Student: The target is a nuclear transport factor 2 family protein from an unclassified Burkholderia: MNVLDEVRALEGKRFDAMQAGELDAIAALLDPRLIYVHSSGLVDSRDTYLAALASAEYTYHSVEVVKDEQAVVEGDVVILNRLLAVSMTVKSSGQTLARQLSATSVWSRANDARAWLLVASHSTNLA

The starting nanobody is: EVQLVESGGGLVQAGESLRLSCAASGSTSGINVYGWYRQPPGKQREGVAAILADDAAYYAESVKGRFAISKANAKNTVYLQMNSLRPEDTAVYYCKVYRGADSYWGQGTQVTVSS

A model of the two together, with the target as the first chain:
Amino acid sequence: MNVLDEVRALEGKRFDAMQAGELDAIAALLDPRLIYVHSSGLVDSRDTYLAALASAEYTYHSVEVVKDEQAVVEGDVVILNRLLAVSMTVKSSGQTLARQLSATSVWSRANDARAWLLVASHSTNLA
Amino acid sequence: EVQLVESGGGLVQAGESLRLSCAASGSTSGINVYGWYRQPPGKQREGVAAILADDAAYYAESVKGRFAISKANAKNTVYLQMNSLRPEDTAVYYCKVYRGADSYWGQGTQVTVSS
């Protein structure tokens, strides 16, 4: 299995874990250096993202890949750009959102365990 | 190829404390998340606490402030200290670990909290 297929499979597991509300499964795929930029412009670290999941601030109802747009494989780094359809609830605002997002994720195995971990995620709303 | 054995469950009175242990054996190198789950009678299994390899810890709201997760790396063991126990904490408690994207479950240990 090539590196791109492996990383796509891991991102699929991340989306499955998000929909299932499985904090441990999500955490297992996150780099301590994570930069997570939400489509709202809110920026989470690994710790603030996991705290928000632990408090049920974010609840994902569905996370689906609509289209694989582009991918870059560069040594120990894989960058995926995908069109996603996301449905979620944000507890503090009471809002339930259904959006299509252009999402870029950056995965790296440049770590002691040589494990593919999410280092960055950046999403932009589509109009 | 990771085996998990939970211990420390039992019957306690409300307000008392209990400490669960989960010993990991086999291919334990690379475990990056240790978690505790519980399944109350007649309910779905729910997450309780998690601890990452760098000791960052996370808790369900229902147990925050009462439960503490910790680990002893030299023993490949994760603990759940449960203080101020309530009848609602009655459940089978399961240990789960992640080694990358792979996960492994323990067999569970019963905790019963009487009023």

How does it sit?

Tutor: The structures and binding changes here are computational predictions, not observations. Numbering runs sequentially along each chain.

The binder's CDR1 Asn32 hydrogen-bonds to the backbone of target Ala28, Val33 rests on the same helix, and framework Tyr37 hydrogen-bonds to target Asp24. In CDR2, Leu52 and Asp54 meet target Arg46, while Tyr58 covers target Leu23, Leu50 and Ala51. In CDR3, Tyr98 lies across target Asp24, Ala25 and Ala28, and Ala101 touches target Lys13. This design is our first reference, the best so far.

Student: How does the candidate Tyr58Pro/Tyr98Arg fare?

Tutor: It scores far below the reference, with no reliable placement on the target. Proline removes a ring that covers hydrophobic side chains and hydrogen-bonds to target Asp47, while arginine brings charge to a partly nonpolar patch. Either swap could be responsible.

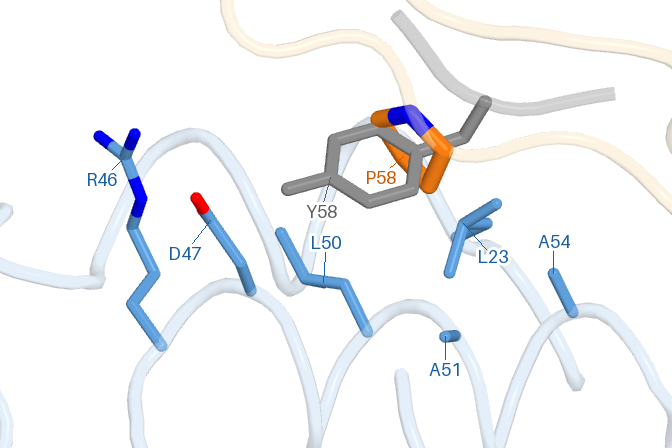
Tyr58Pro near target Leu23, Asp47 and Leu50, with the old side chain gray, the new one orange and target residues blue. These views use one predicted model apiece and draw its polar contacts as dashes; the description keeps to bonds found in a majority of the models.

Student: What about Asn32Tyr/Tyr58Leu?

Tutor: The calculation strongly disfavors it. Tyr32 keeps the backbone hydrogen bond and also reaches target Ala115 and Leu117. But Leu58 retains only target Leu50, losing the Asp47 hydrogen bond, and binder Val33 leaves target Ala27. Those losses may outweigh the gain.

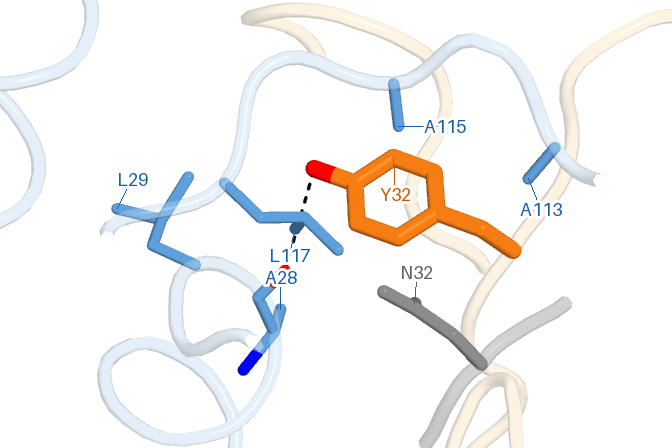
Asn32Tyr beside target Ala28, Ala115 and Leu117.

Student: And Asp54Glu/Tyr98Phe?

Tutor: It is predicted to bind far worse. Glutamate lengthens the side chain that forms a salt bridge with target Arg46, and phenylalanine drops a hydroxyl. No dependable pose emerges, so contacts cannot explain why such mild swaps cost so much.

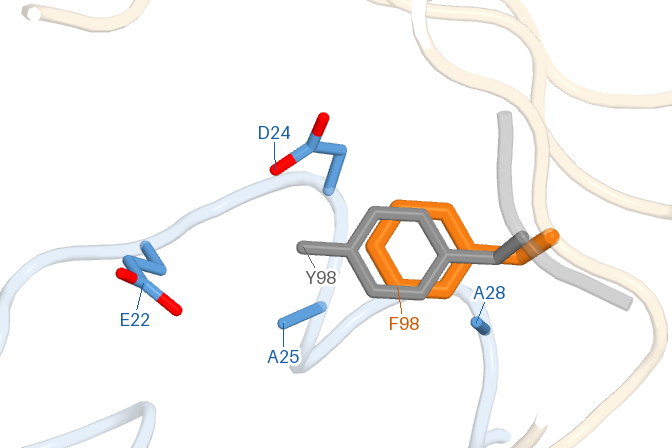
Tyr98Phe beside target Glu22, Asp24, Ala25 and Ala28.

Student: What does Tyr58Lys/Tyr98Lys do?

Tutor: It scores far lower, and its placement is uncertain. Lysines might seem suited to target Asp47 and Asp24, but both tyrosines also cover nonpolar surface, which flexible, charged side chains probably fit poorly.

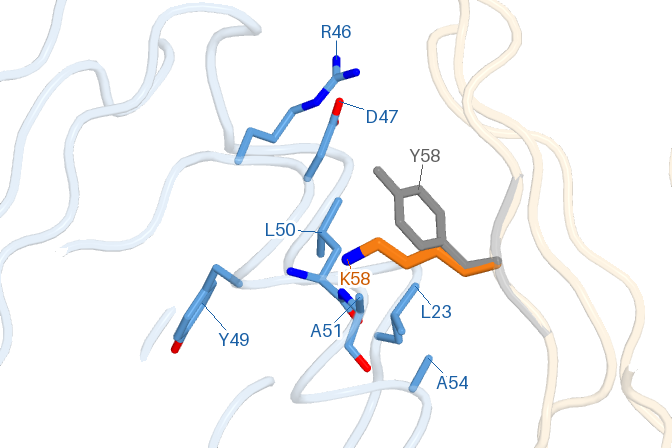
Tyr58Lys overlaid on the earlier pose, near target Leu23, Asp47 and Leu50.

Student: How about Gly35Asn/Ala56Asn?

Tutor: This pair is heavily disfavored and yields no convincing complex. Gly35 in CDR1 only grazes target Asp24, as Ala56 in CDR2 does target Arg46 and Asp47. One or both sites may lack room for a larger polar group.

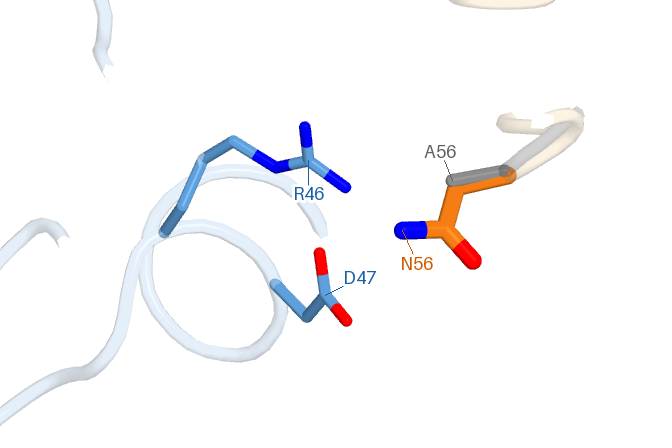
Ala56Asn overlaid on the earlier pose, near target Arg46 and Asp47.

Student: What happens with Tyr98Leu/Ala101Tyr?

Tutor: It scores above the reference and replaces it, so both swaps carry forward. Leu98 keeps the old ring's partners. Tyr101 trades target Lys13 for Leu10 and Leu29, and hydrogen-bonds to the backbone of target Trp116. A ring with a polar tip plausibly suits that combination, though neither swap is tested alone.

Elsewhere, binder Lys96 gains a salt bridge to target Glu22, and binder Leu52 and Tyr58 settle against target Ala27 and Asp47 respectively. Binder Asn32 loses its hold on target Ala28.

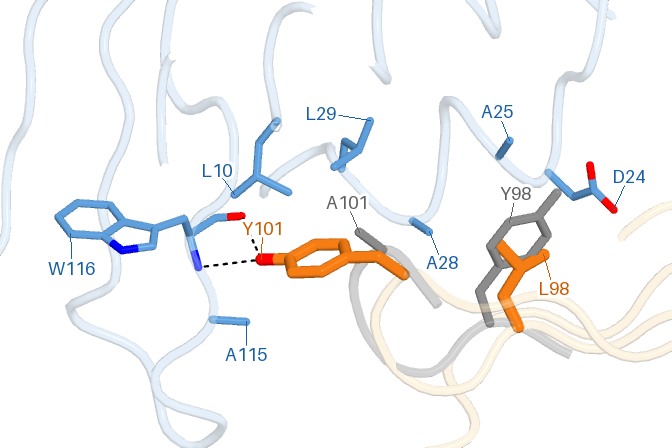
Tyr98Leu/Ala101Tyr among target Leu10, Asp24, Ala28, Leu29 and Trp116.

Student: How does Leu52Trp/Asp54Tyr compare?

Tutor: Predicted binding is much worse, with no trustworthy pose. In the reference, Leu52 fits against target Ala27 and Arg46, and Asp54 pairs with that arginine. Two large rings remove the charge and may crowd CDR2.

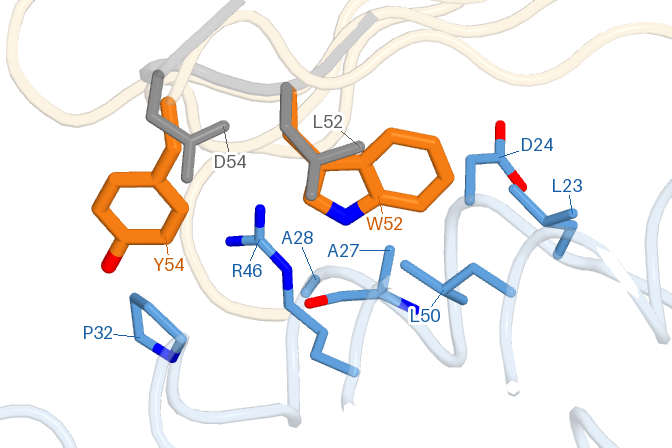
Leu52Trp/Asp54Tyr overlaid on the earlier pose, near target Ala27 and Arg46.

Student: And Leu52Ile/Tyr101Ser?

Tutor: It falls far below the reference and cannot be placed reliably. Serine is probably too short to span the target's leucines and Trp116 backbone as Tyr101 does. Isoleucine branches closer to the main chain, which could also disturb the fit at position 52.

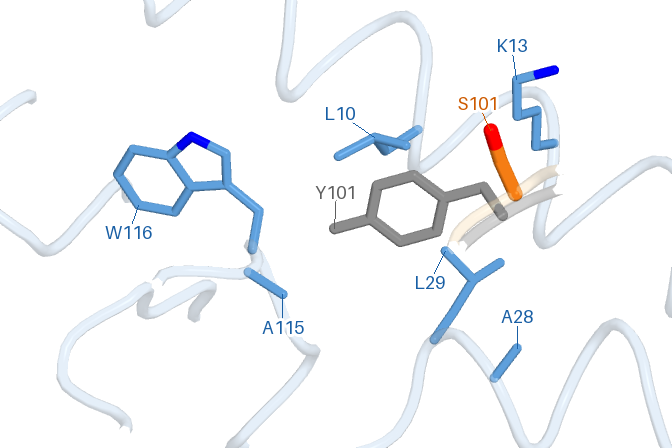
Tyr101Ser overlaid on the earlier pose, near target Leu10, Leu29 and Trp116.

Student: What of Ala50Val/Asp54Asn?

Tutor: It scores about level, so the reference stays. In CDR2, Val50 presses on target Leu23 and Asp24, where alanine only brushes Leu23. Neutral Asn54 gives up the salt bridge, and binder Leu52 loses target Ala27 and Arg46. Gains and losses may cancel.

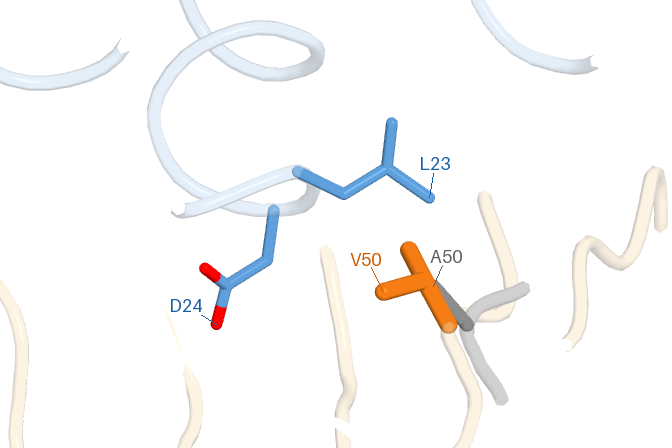
Ala50Val beside target Leu23 and Asp24.

Student: Where does Leu98Pro/Tyr101His land?

Tutor: Far below the reference, without a settled pose. Proline may bend CDR3 away from the helix that Leu98 touches. Histidine, shorter and more polar than tyrosine, may cover target Leu10 and Leu29 less well.

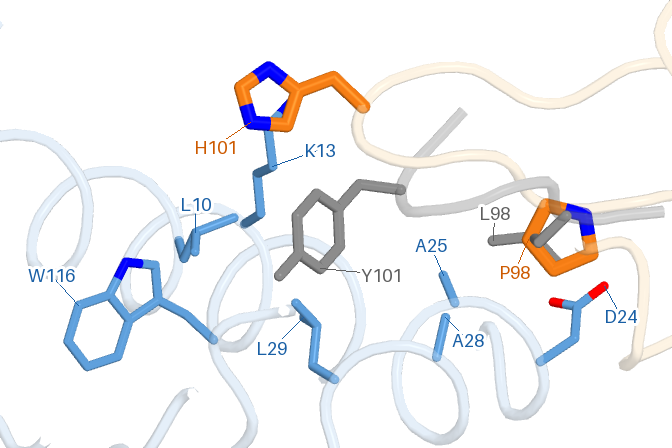
Leu98Pro/Tyr101His overlaid on the earlier pose, near target Leu10, Asp24, Ala28 and Trp116.

Student: What about Tyr58Arg/Tyr101Phe?

Tutor: The calculation disfavors it sharply and leaves its position unresolved. Phe101 lacks the hydroxyl for bonding to the backbone of target Trp116, and Arg58 substitutes a charged chain for the ring on target Leu23 and Leu50. Both changes could matter.

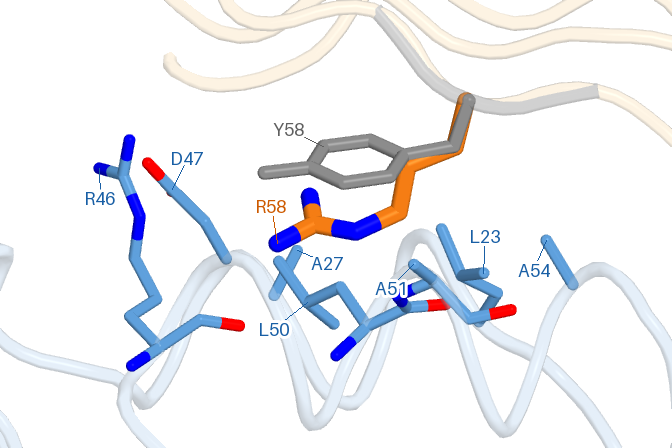
Tyr58Arg overlaid on the earlier pose, near target Leu23, Asp47 and Leu50.

Student: And Leu52Phe/Tyr59Ile?

Tutor: This candidate is expected to bind much worse and has no clear pose. Phenylalanine may fit poorly in leucine's place against target Ala27 and Arg46. Tyr59 in CDR2 only skims target Ala54 and Ser55, so any cost of replacing it may lie in the binder's own shape.

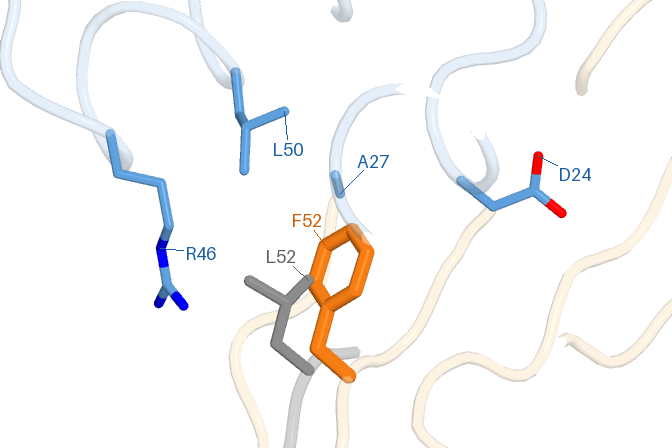
Leu52Phe beside target Asp24, Ala27, Arg46 and Leu50.

Student: How does Arg99Lys/Gly100Tyr fare?

Tutor: It is predicted to bind better, and both CDR3 swaps enter the new reference. Position 99 makes no lasting target contact with either side chain. Gly100 hardly reaches target Ala28, whereas Tyr100 lies against target Ala113, Ala115 and Leu117. Covering that nonpolar patch is a plausible reason, though the swaps' effects are not separated.

Binder Asn32 also regains its hydrogen bond to target Ala28, Tyr101 adds target Ala115, and Tyr58 loses packing on target Asp47 while keeping the hydrogen bond.

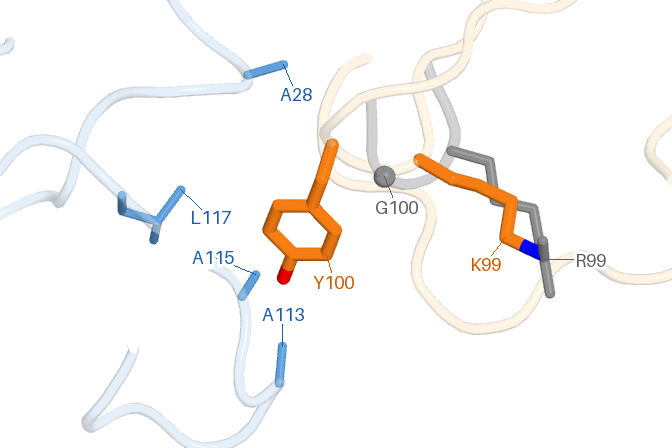
Arg99Lys/Gly100Tyr with target Ala28, Ala113, Ala115 and Leu117.

Student: What does Leu52Trp/Lys96Ser do?

Tutor: It scores far below the reference, with no credible placement. Serine removes the salt bridges from Lys96 in CDR3 to target Glu22 and Asp24, and tryptophan may again be too bulky beside target Ala27 and Arg46.

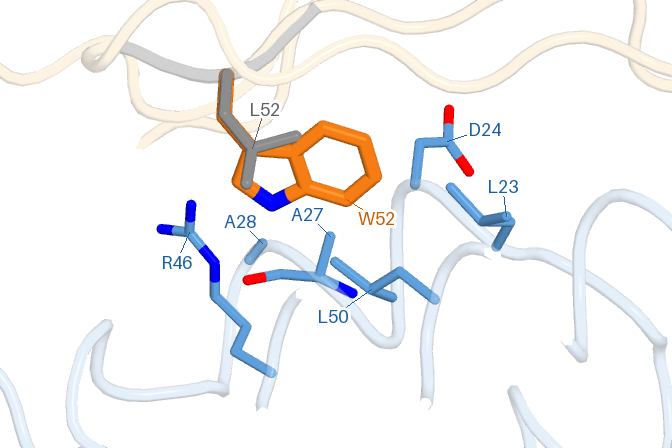
Leu52Trp overlaid on the earlier pose, near target Asp24, Ala27 and Arg46.

Student: How about Ala50Val/Tyr100Trp?

Tutor: It is disfavored, so neither swap is kept. Val50 again gains target Leu23 and Asp24, but Trp100 holds only target Ala113 and Ala115, missing Leu117. Binder Tyr58 shifts its packing from target Leu23 to Asp47, and Tyr101 loses target Ala115. The added bulk seems to unsettle neighboring contacts.

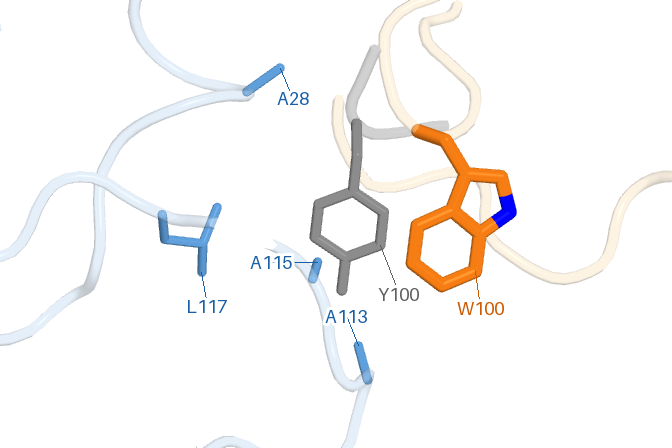
Tyr100Trp beside target Ala113, Ala115 and Leu117.

Student: Which design is best overall?

Tutor: Tyr98Leu/Arg99Lys/Gly100Tyr/Ala101Tyr scores far above the start and has a confidently predicted interface: EVQLVESGGGLVQAGESLRLSCAASGSTSGINVYGWYRQPPGKQREGVAAILADDAAYYAESVKGRFAISKANAKNTVYLQMNSLRPEDTAVYYCKVLKYYDSYWGQGTQVTVSS

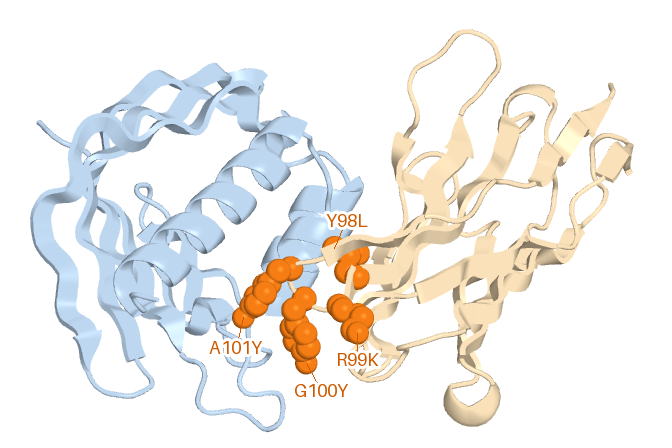
The final complex, with the target pale blue, the binder pale orange and side chains that differ from the start as orange spheres.

Student: What does this target want from a binder?

Tutor: The predictions favor nonpolar coverage supported by well-placed polar groups. In CDR3, that means Leu98 on the helix, Tyr100 on target Ala113, Ala115 and Leu117, and Tyr101 on target Leu10 and Leu29 with a hydrogen bond to the Trp116 backbone. Positive Lys96 and the hydroxyl of Tyr37 complement the target's acidic patch, while Asn32 and Val33 hold the helix around target Ala28.

In CDR2, they favor tyrosine at 58, for both packing and hydrogen bonding, and a moderately sized leucine at 52. Asp54 pairs with target Arg46, although one candidate loses that bridge and stays level.

They disfavor candidates that replace Tyr58, Lys96 or Tyr101, put rings at 52, enlarge 35 and 56, or bring proline or positive charge to 98. Because the swaps come in pairs, each of these single-position preferences remains an inference.